The starting design was a 112-residue nanobody set against a KRAB-A domain-containing protein 2-like from Polyphaga, whose sequence here may be a single domain.

Target: MEKEEPLSDMKNRFNNRLTELVSVKSQNSQIFTKTAYMEMIKKVKNSKSKQTNKTPSDYQRLRRFDVMTIREVEKLIVPVKEDNVIKYYVHTEEIFDTLRDLHITIGHGGRNRMEKEVHSKFKNITREMIVIYLNLCMTCQKKH

Starting nanobody: EVQLVESGGGLVQAGGSLRLSCVASGISVEDYILAWYRQPPGNERDWVATILLENIAYADSVKGRFTVSRDNAKNTLYLQMNSLEPEDTATYYCWDHANQIWGQGTLVTVSS

Residues are numbered sequentially along each chain, not by an antibody scheme. The nanobody's CDR2 and neighbouring framework lay along the target helix bearing Thr19 and Ser23. CDR1 and CDR3 met the target loop around Ile31 and reached the next helix, at Ala36 and Lys43. All structures were modelled, and every statement about binding is a prediction drawn from those models, not a measurement.

## Variant 1: H97L

His97 in CDR3 lay against the target's Val22 and Ile31 and hydrogen-bonded to the backbone of Ser29. With leucine there, predicted binding was weaker than for the starting design. The variant could not be placed reliably, but leucine cannot make that hydrogen bond, which may have mattered in this setting.

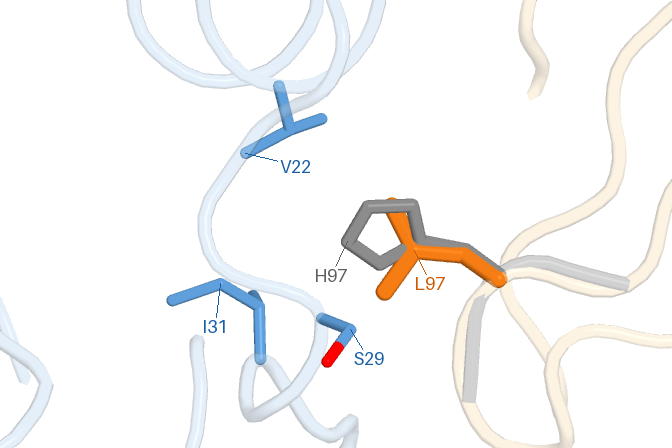
H97L beside target Val22, Ser29 and Ile31, with the old side chain gray, the new one orange and target residues blue. The close-ups each come from a single predicted structure, whose polar contacts are dashed; the text goes by what most predictions agree on, which may be fewer bonds.

## Variant 2: I33Y

Ile33 in CDR1 rested on the target's Ile31 and Thr33. Tyrosine brought a large predicted loss. No dependable pose emerged; the ring was probably too bulky for the space.

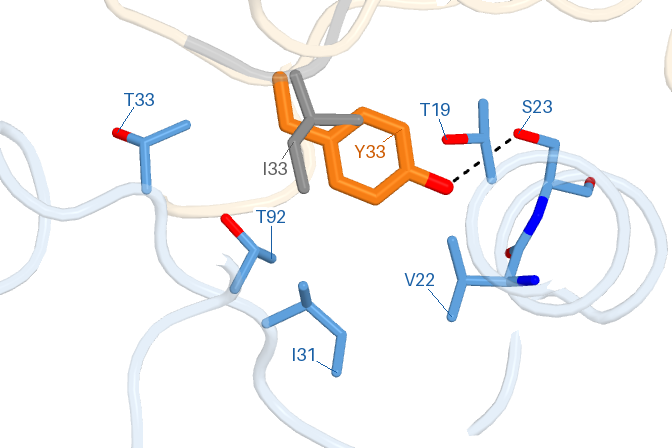
I33Y near target Ile31 and Thr33.

## Variant 3: T50Q

Thr50 in CDR2 touched the target's Thr19 and hydrogen-bonded to Ser23. The modelled interaction got much weaker with glutamine. Its placement was uncertain, though a longer side chain plausibly fitted poorly so close to the helix.

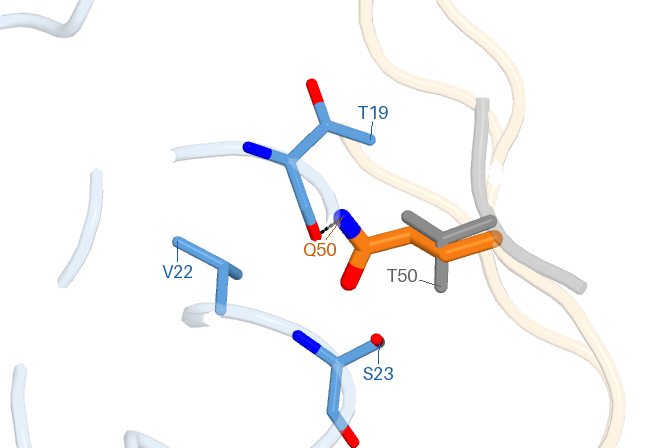
T50Q near target Thr19 and Ser23.

## Variant 4: A98V

Ala98 in CDR3 contacted the target's Phe32, and its backbone hydrogen-bonded to Gln30. Valine produced a predicted loss. The model did not settle on a pose, but branching beside the backbone may have crowded this close approach.

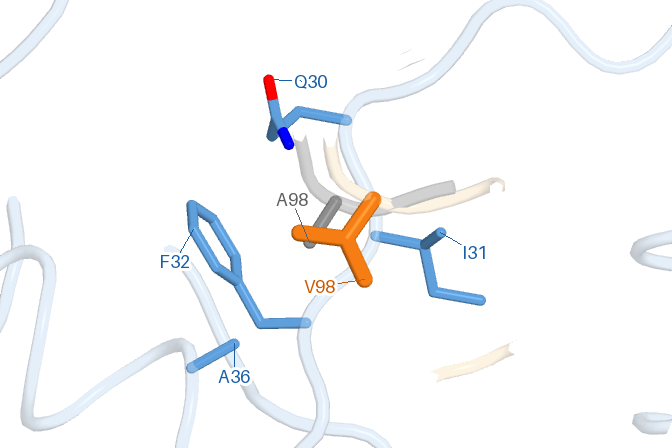
A98V near target Gln30 and Phe32.

## Variant 5: L52Y

Leu52 in CDR2 sat against the target's Thr19 and Thr92. Tyrosine left predicted binding about the same, and the edit was not kept. It retained both contacts, reached Thr33 and hydrogen-bonded to Thr92. Elsewhere, the binder gained hydrogen bonds to the target's Glu39 and Lys25 but lost those to Ser23, so the changes may have cancelled.

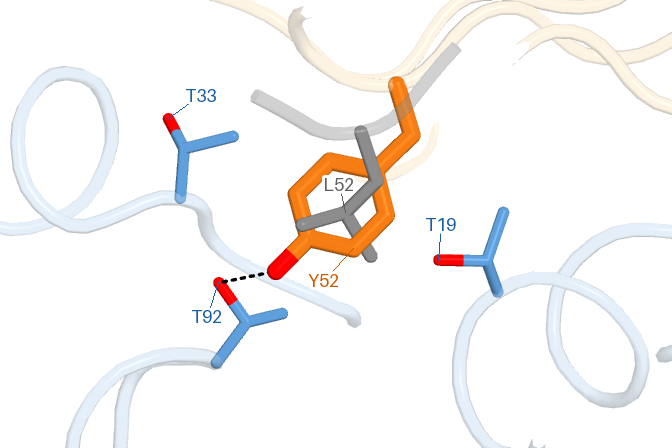
L52Y with target Thr19, Thr33 and Thr92.

## Variant 6: Y32Q

Tyr32 in CDR1 leaned on the target's Ala36. On its replacement by glutamine, predicted binding was far weaker. The pose was unreliable; a flexible polar chain probably could not cover the helix as the ring had.

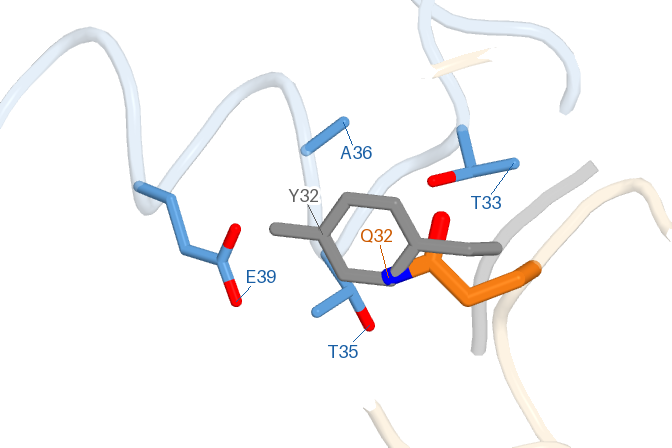
Y32Q near target Ala36 and Glu39.

## Variant 7: A57S

Ala57 in CDR2 touched the target's Thr19 and Glu20. Serine led to a predicted loss. No trustworthy pose was found, leaving the cost of so small a change unexplained.

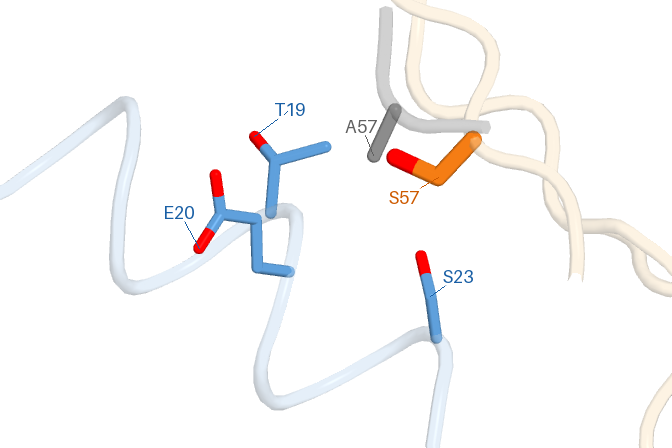
A57S near target Thr19 and Glu20.

## Variant 8: A98L

Leucine replaced the binder's Ala98, the neighbour of target Gln30 and Phe32. The predicted loss was large. Again the binding geometry was unresolved, but the decline from alanine through valine to leucine suggested a tight limit on size.

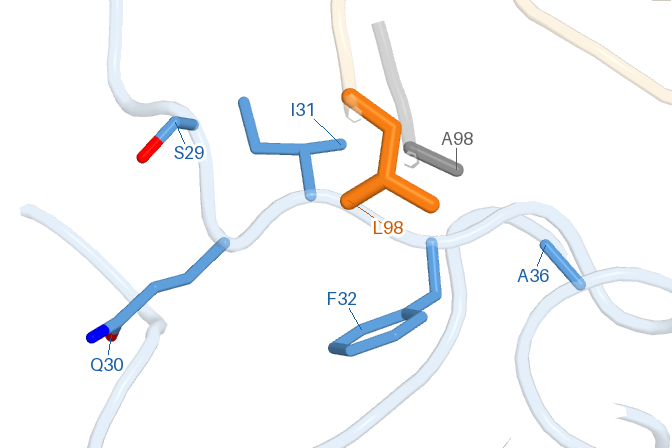
A98L near target Gln30 and Phe32.

## Variant 9: Y32I

Isoleucine took the place of the binder's Tyr32, which lay on target Ala36. The modelled interaction got much weaker, and the complex could not be modelled with confidence. Since polar and aliphatic replacements both fared badly, tyrosine's broad ring, or perhaps its hydroxyl, seemed important.

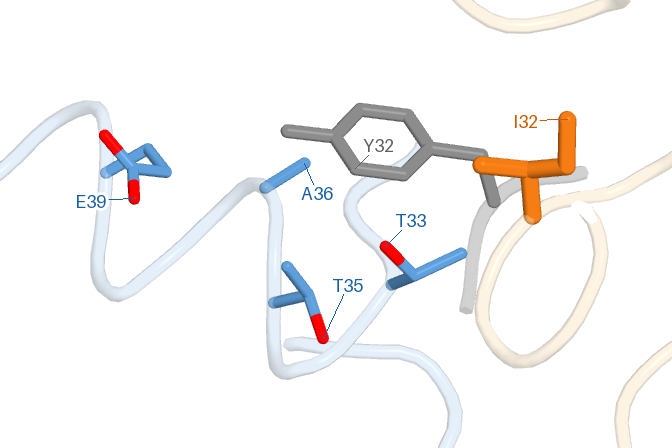
Y32I near target Ala36 and Glu39.

## Variant 10: L53P

Leu53 in CDR2 contacted the target's Thr33 and Glu93. Proline made no appreciable difference to predicted binding, so the starting design remained the current lead. Proline kept only the Thr33 contact, while the binder's Tyr32 and Ala98 gained hydrogen bonds to target Glu39 and Ile31. These may have offset the lost contacts, including those of binder Tyr37 with Ser23 and Leu52 with Thr92.

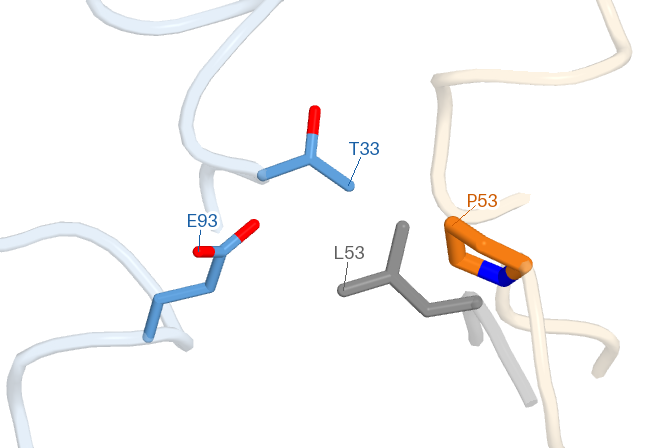
L53P with target Thr33 and Glu93.

## Variant 11: A35Q

Ala35 in CDR1 had no steady contact with the target. Glutamine gave a predicted gain, and this variant became the current lead. Its amide hydrogen-bonded to the backbone of target Val22, apparently bridging a gap that alanine could not span. The binder's Tyr37 and Trp95 also engaged target Val24, while contacts with Ser23 were lost.

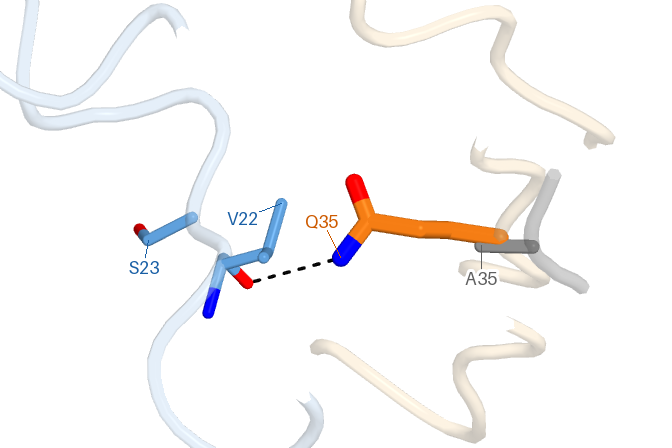
A35Q with target Val22 and Ser23.

## Variant 12: H97I

In the current lead, His97 touched the target's Val22, Gln30 and Ile31 and hydrogen-bonded to the backbones of Ser29 and Ile31. With isoleucine, predicted binding was weaker. The new side chain met only Ser26 and Ser29, and the binder let go of target Val24. New hydrogen bonds from binder Gln35 and Tyr37 to Ser26 apparently did not compensate.

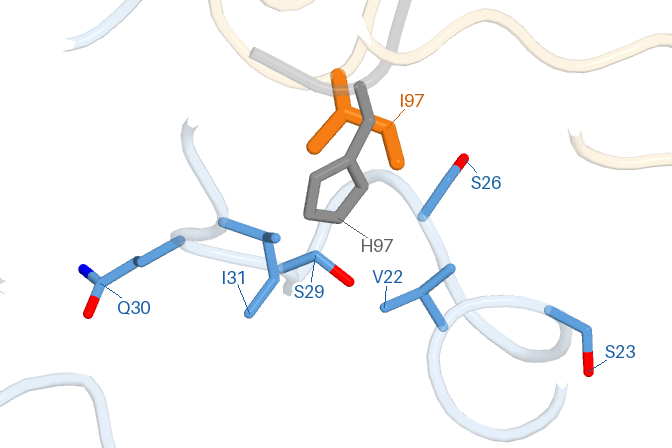
H97I with target Ser26, Ser29 and Ile31.

## Variant 13: H97V

Valine was tried in place of the same His97, with its two hydrogen bonds to the target loop. A predicted loss followed. Valine touched only target Ile31, and the Val24 contacts vanished again, although binder Thr50 regained its bond to Ser23. The short, branched side chain probably offered too little in exchange for histidine's contacts.

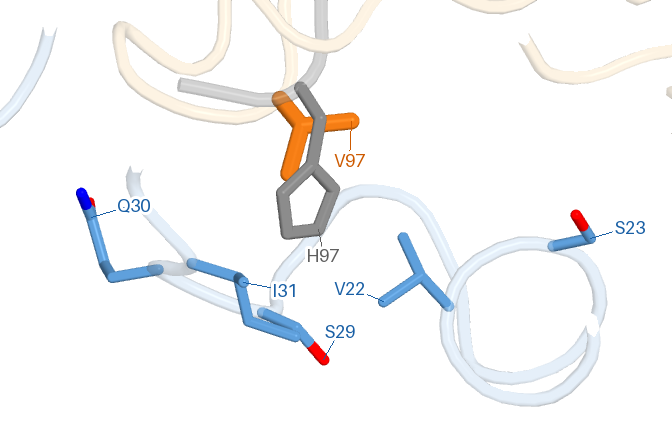
H97V with target Val22, Ser29 and Ile31.

## Variant 14: N99D

Asn99 in CDR3 hydrogen-bonded to the target's Lys43. With aspartate the modelled interaction got stronger, and the edit joined A35Q in the current lead. The hydrogen bond became a salt bridge, the likely source of the gain, since aspartate adds a complementary charge with little change in shape. Nearby framework and CDR2 contacts moved from target Val24 back to Ser23.

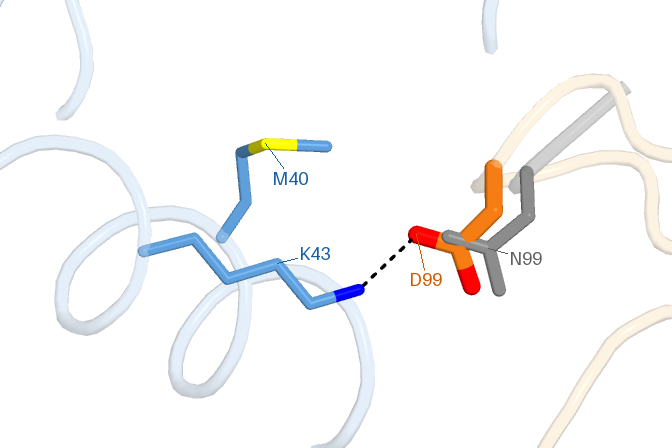
N99D with target Met40 and Lys43.

## Variant 15: I33A

The binder's Ile33, still resting on target Ile31 and Thr33, was shortened to alanine. Predicted binding was weaker than for the current lead. Alanine lost Ile31 and only grazed Thr33. Together with the tyrosine result, this suggested a space suited to a medium-sized hydrophobic group.

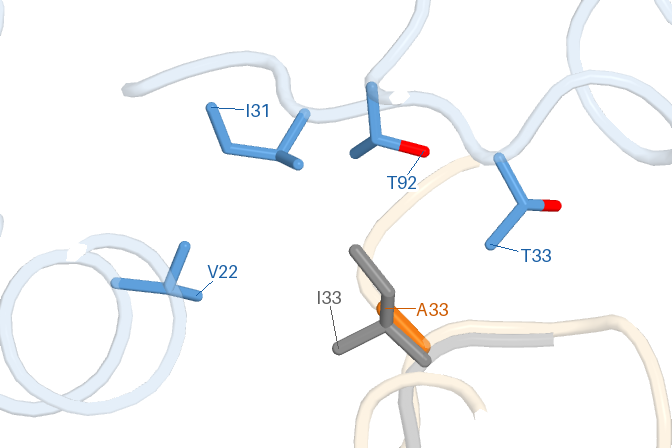
I33A with target Ile31 and Thr33.

## Variant 16: A57R

The binder's Ala57 now touched only target Glu20. Predicted binding was essentially unchanged by arginine, which was not carried forward. It formed a salt bridge with Glu20, touched Thr19 and hydrogen-bonded to the backbone of Asn16. The cost of ordering and desolvating a long charged side chain may have absorbed the benefit.

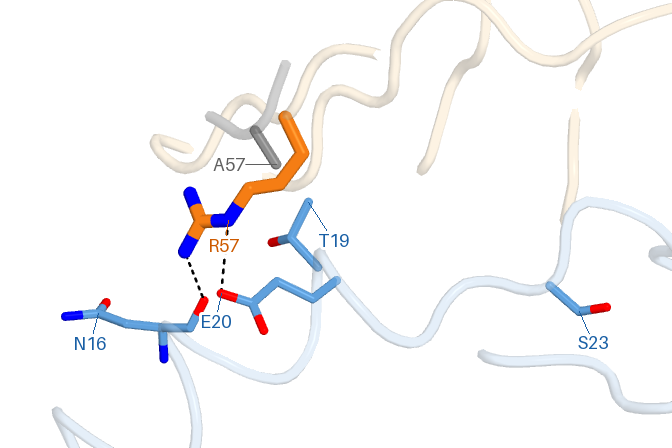
A57R with target Asn16, Thr19 and Glu20.

## Variant 17: H97L

Leucine was tried again at position 97, now alongside Gln35 and Asp99. His97 had been touching the target's Val22 and Ile31 and hydrogen-bonding to the backbones of Ser29 and Ile31. This time there was a predicted gain, and the edit was kept.

The pose shifted, with Leu97 lying against target Gln27 and Ser29. Binder Tyr37 reached Gln27, Leu52 met Val22, and Ala57 moved from Glu20 to Ser23. The two earlier edits may have supported a pose in which histidine's bonds were dispensable, though their separate roles were not tested. Isoleucine and valine had been tried without Asp99, so shape alone could not be credited for leucine's advantage.

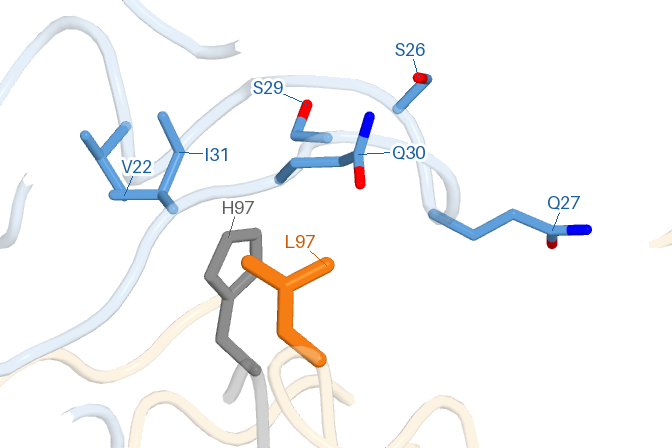
H97L with target Gln27, Ser29 and Ile31.

## What the target favors

The best design carried A35Q, H97L and N99D. Its predicted binding was far stronger than at the start, and its interface was modelled with confidence.

Final nanobody: EVQLVESGGGLVQAGGSLRLSCVASGISVEDYILQWYRQPPGNERDWVATILLENIAYADSVKGRFTVSRDNAKNTLYLQMNSLEPEDTATYYCWDLADQIWGQGTLVTVSS

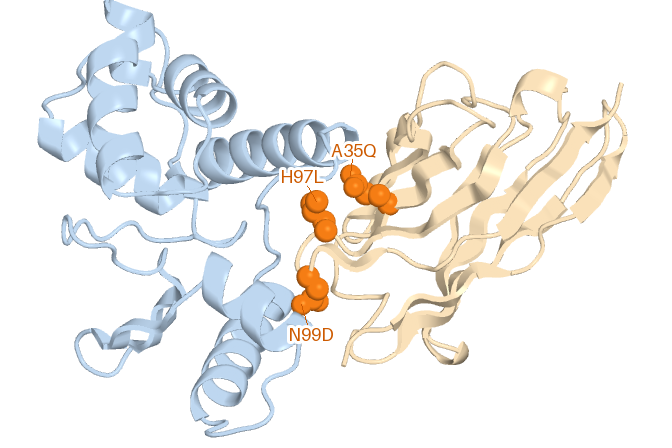
The final complex, with the target pale blue, the binder pale orange and the side chains changed from the start as orange spheres.

In this model, binder Gln35 hydrogen-bonded to the backbone of target Lys25, while Tyr37, Trp95, Leu97 and Trp102 gathered around target Gln27. Binder Asp99 kept its salt bridge to Lys43, and Ala98 and Gln100 reached target Arg64.

The predictions favor an acidic residue at binder position 99 and a polar side chain at 35 long enough to reach the target backbone. They also favor tyrosine at 32 over target Ala36, a medium hydrophobe at 33 against Ile31 and Thr33, compact threonine at 50 beside Ser23, and alanine at 98 against Phe32. At 97, leucine was preferred only with Gln35 and Asp99 present; histidine did better in the earlier backgrounds.

They disfavor extra bulk at 33, 50 and 98, trimming Ile33, removing the ring at 32, and serine at 57. Tyrosine at 52, proline at 53 and arginine at 57 were tolerated, but the new contacts that came with them brought no predicted gain.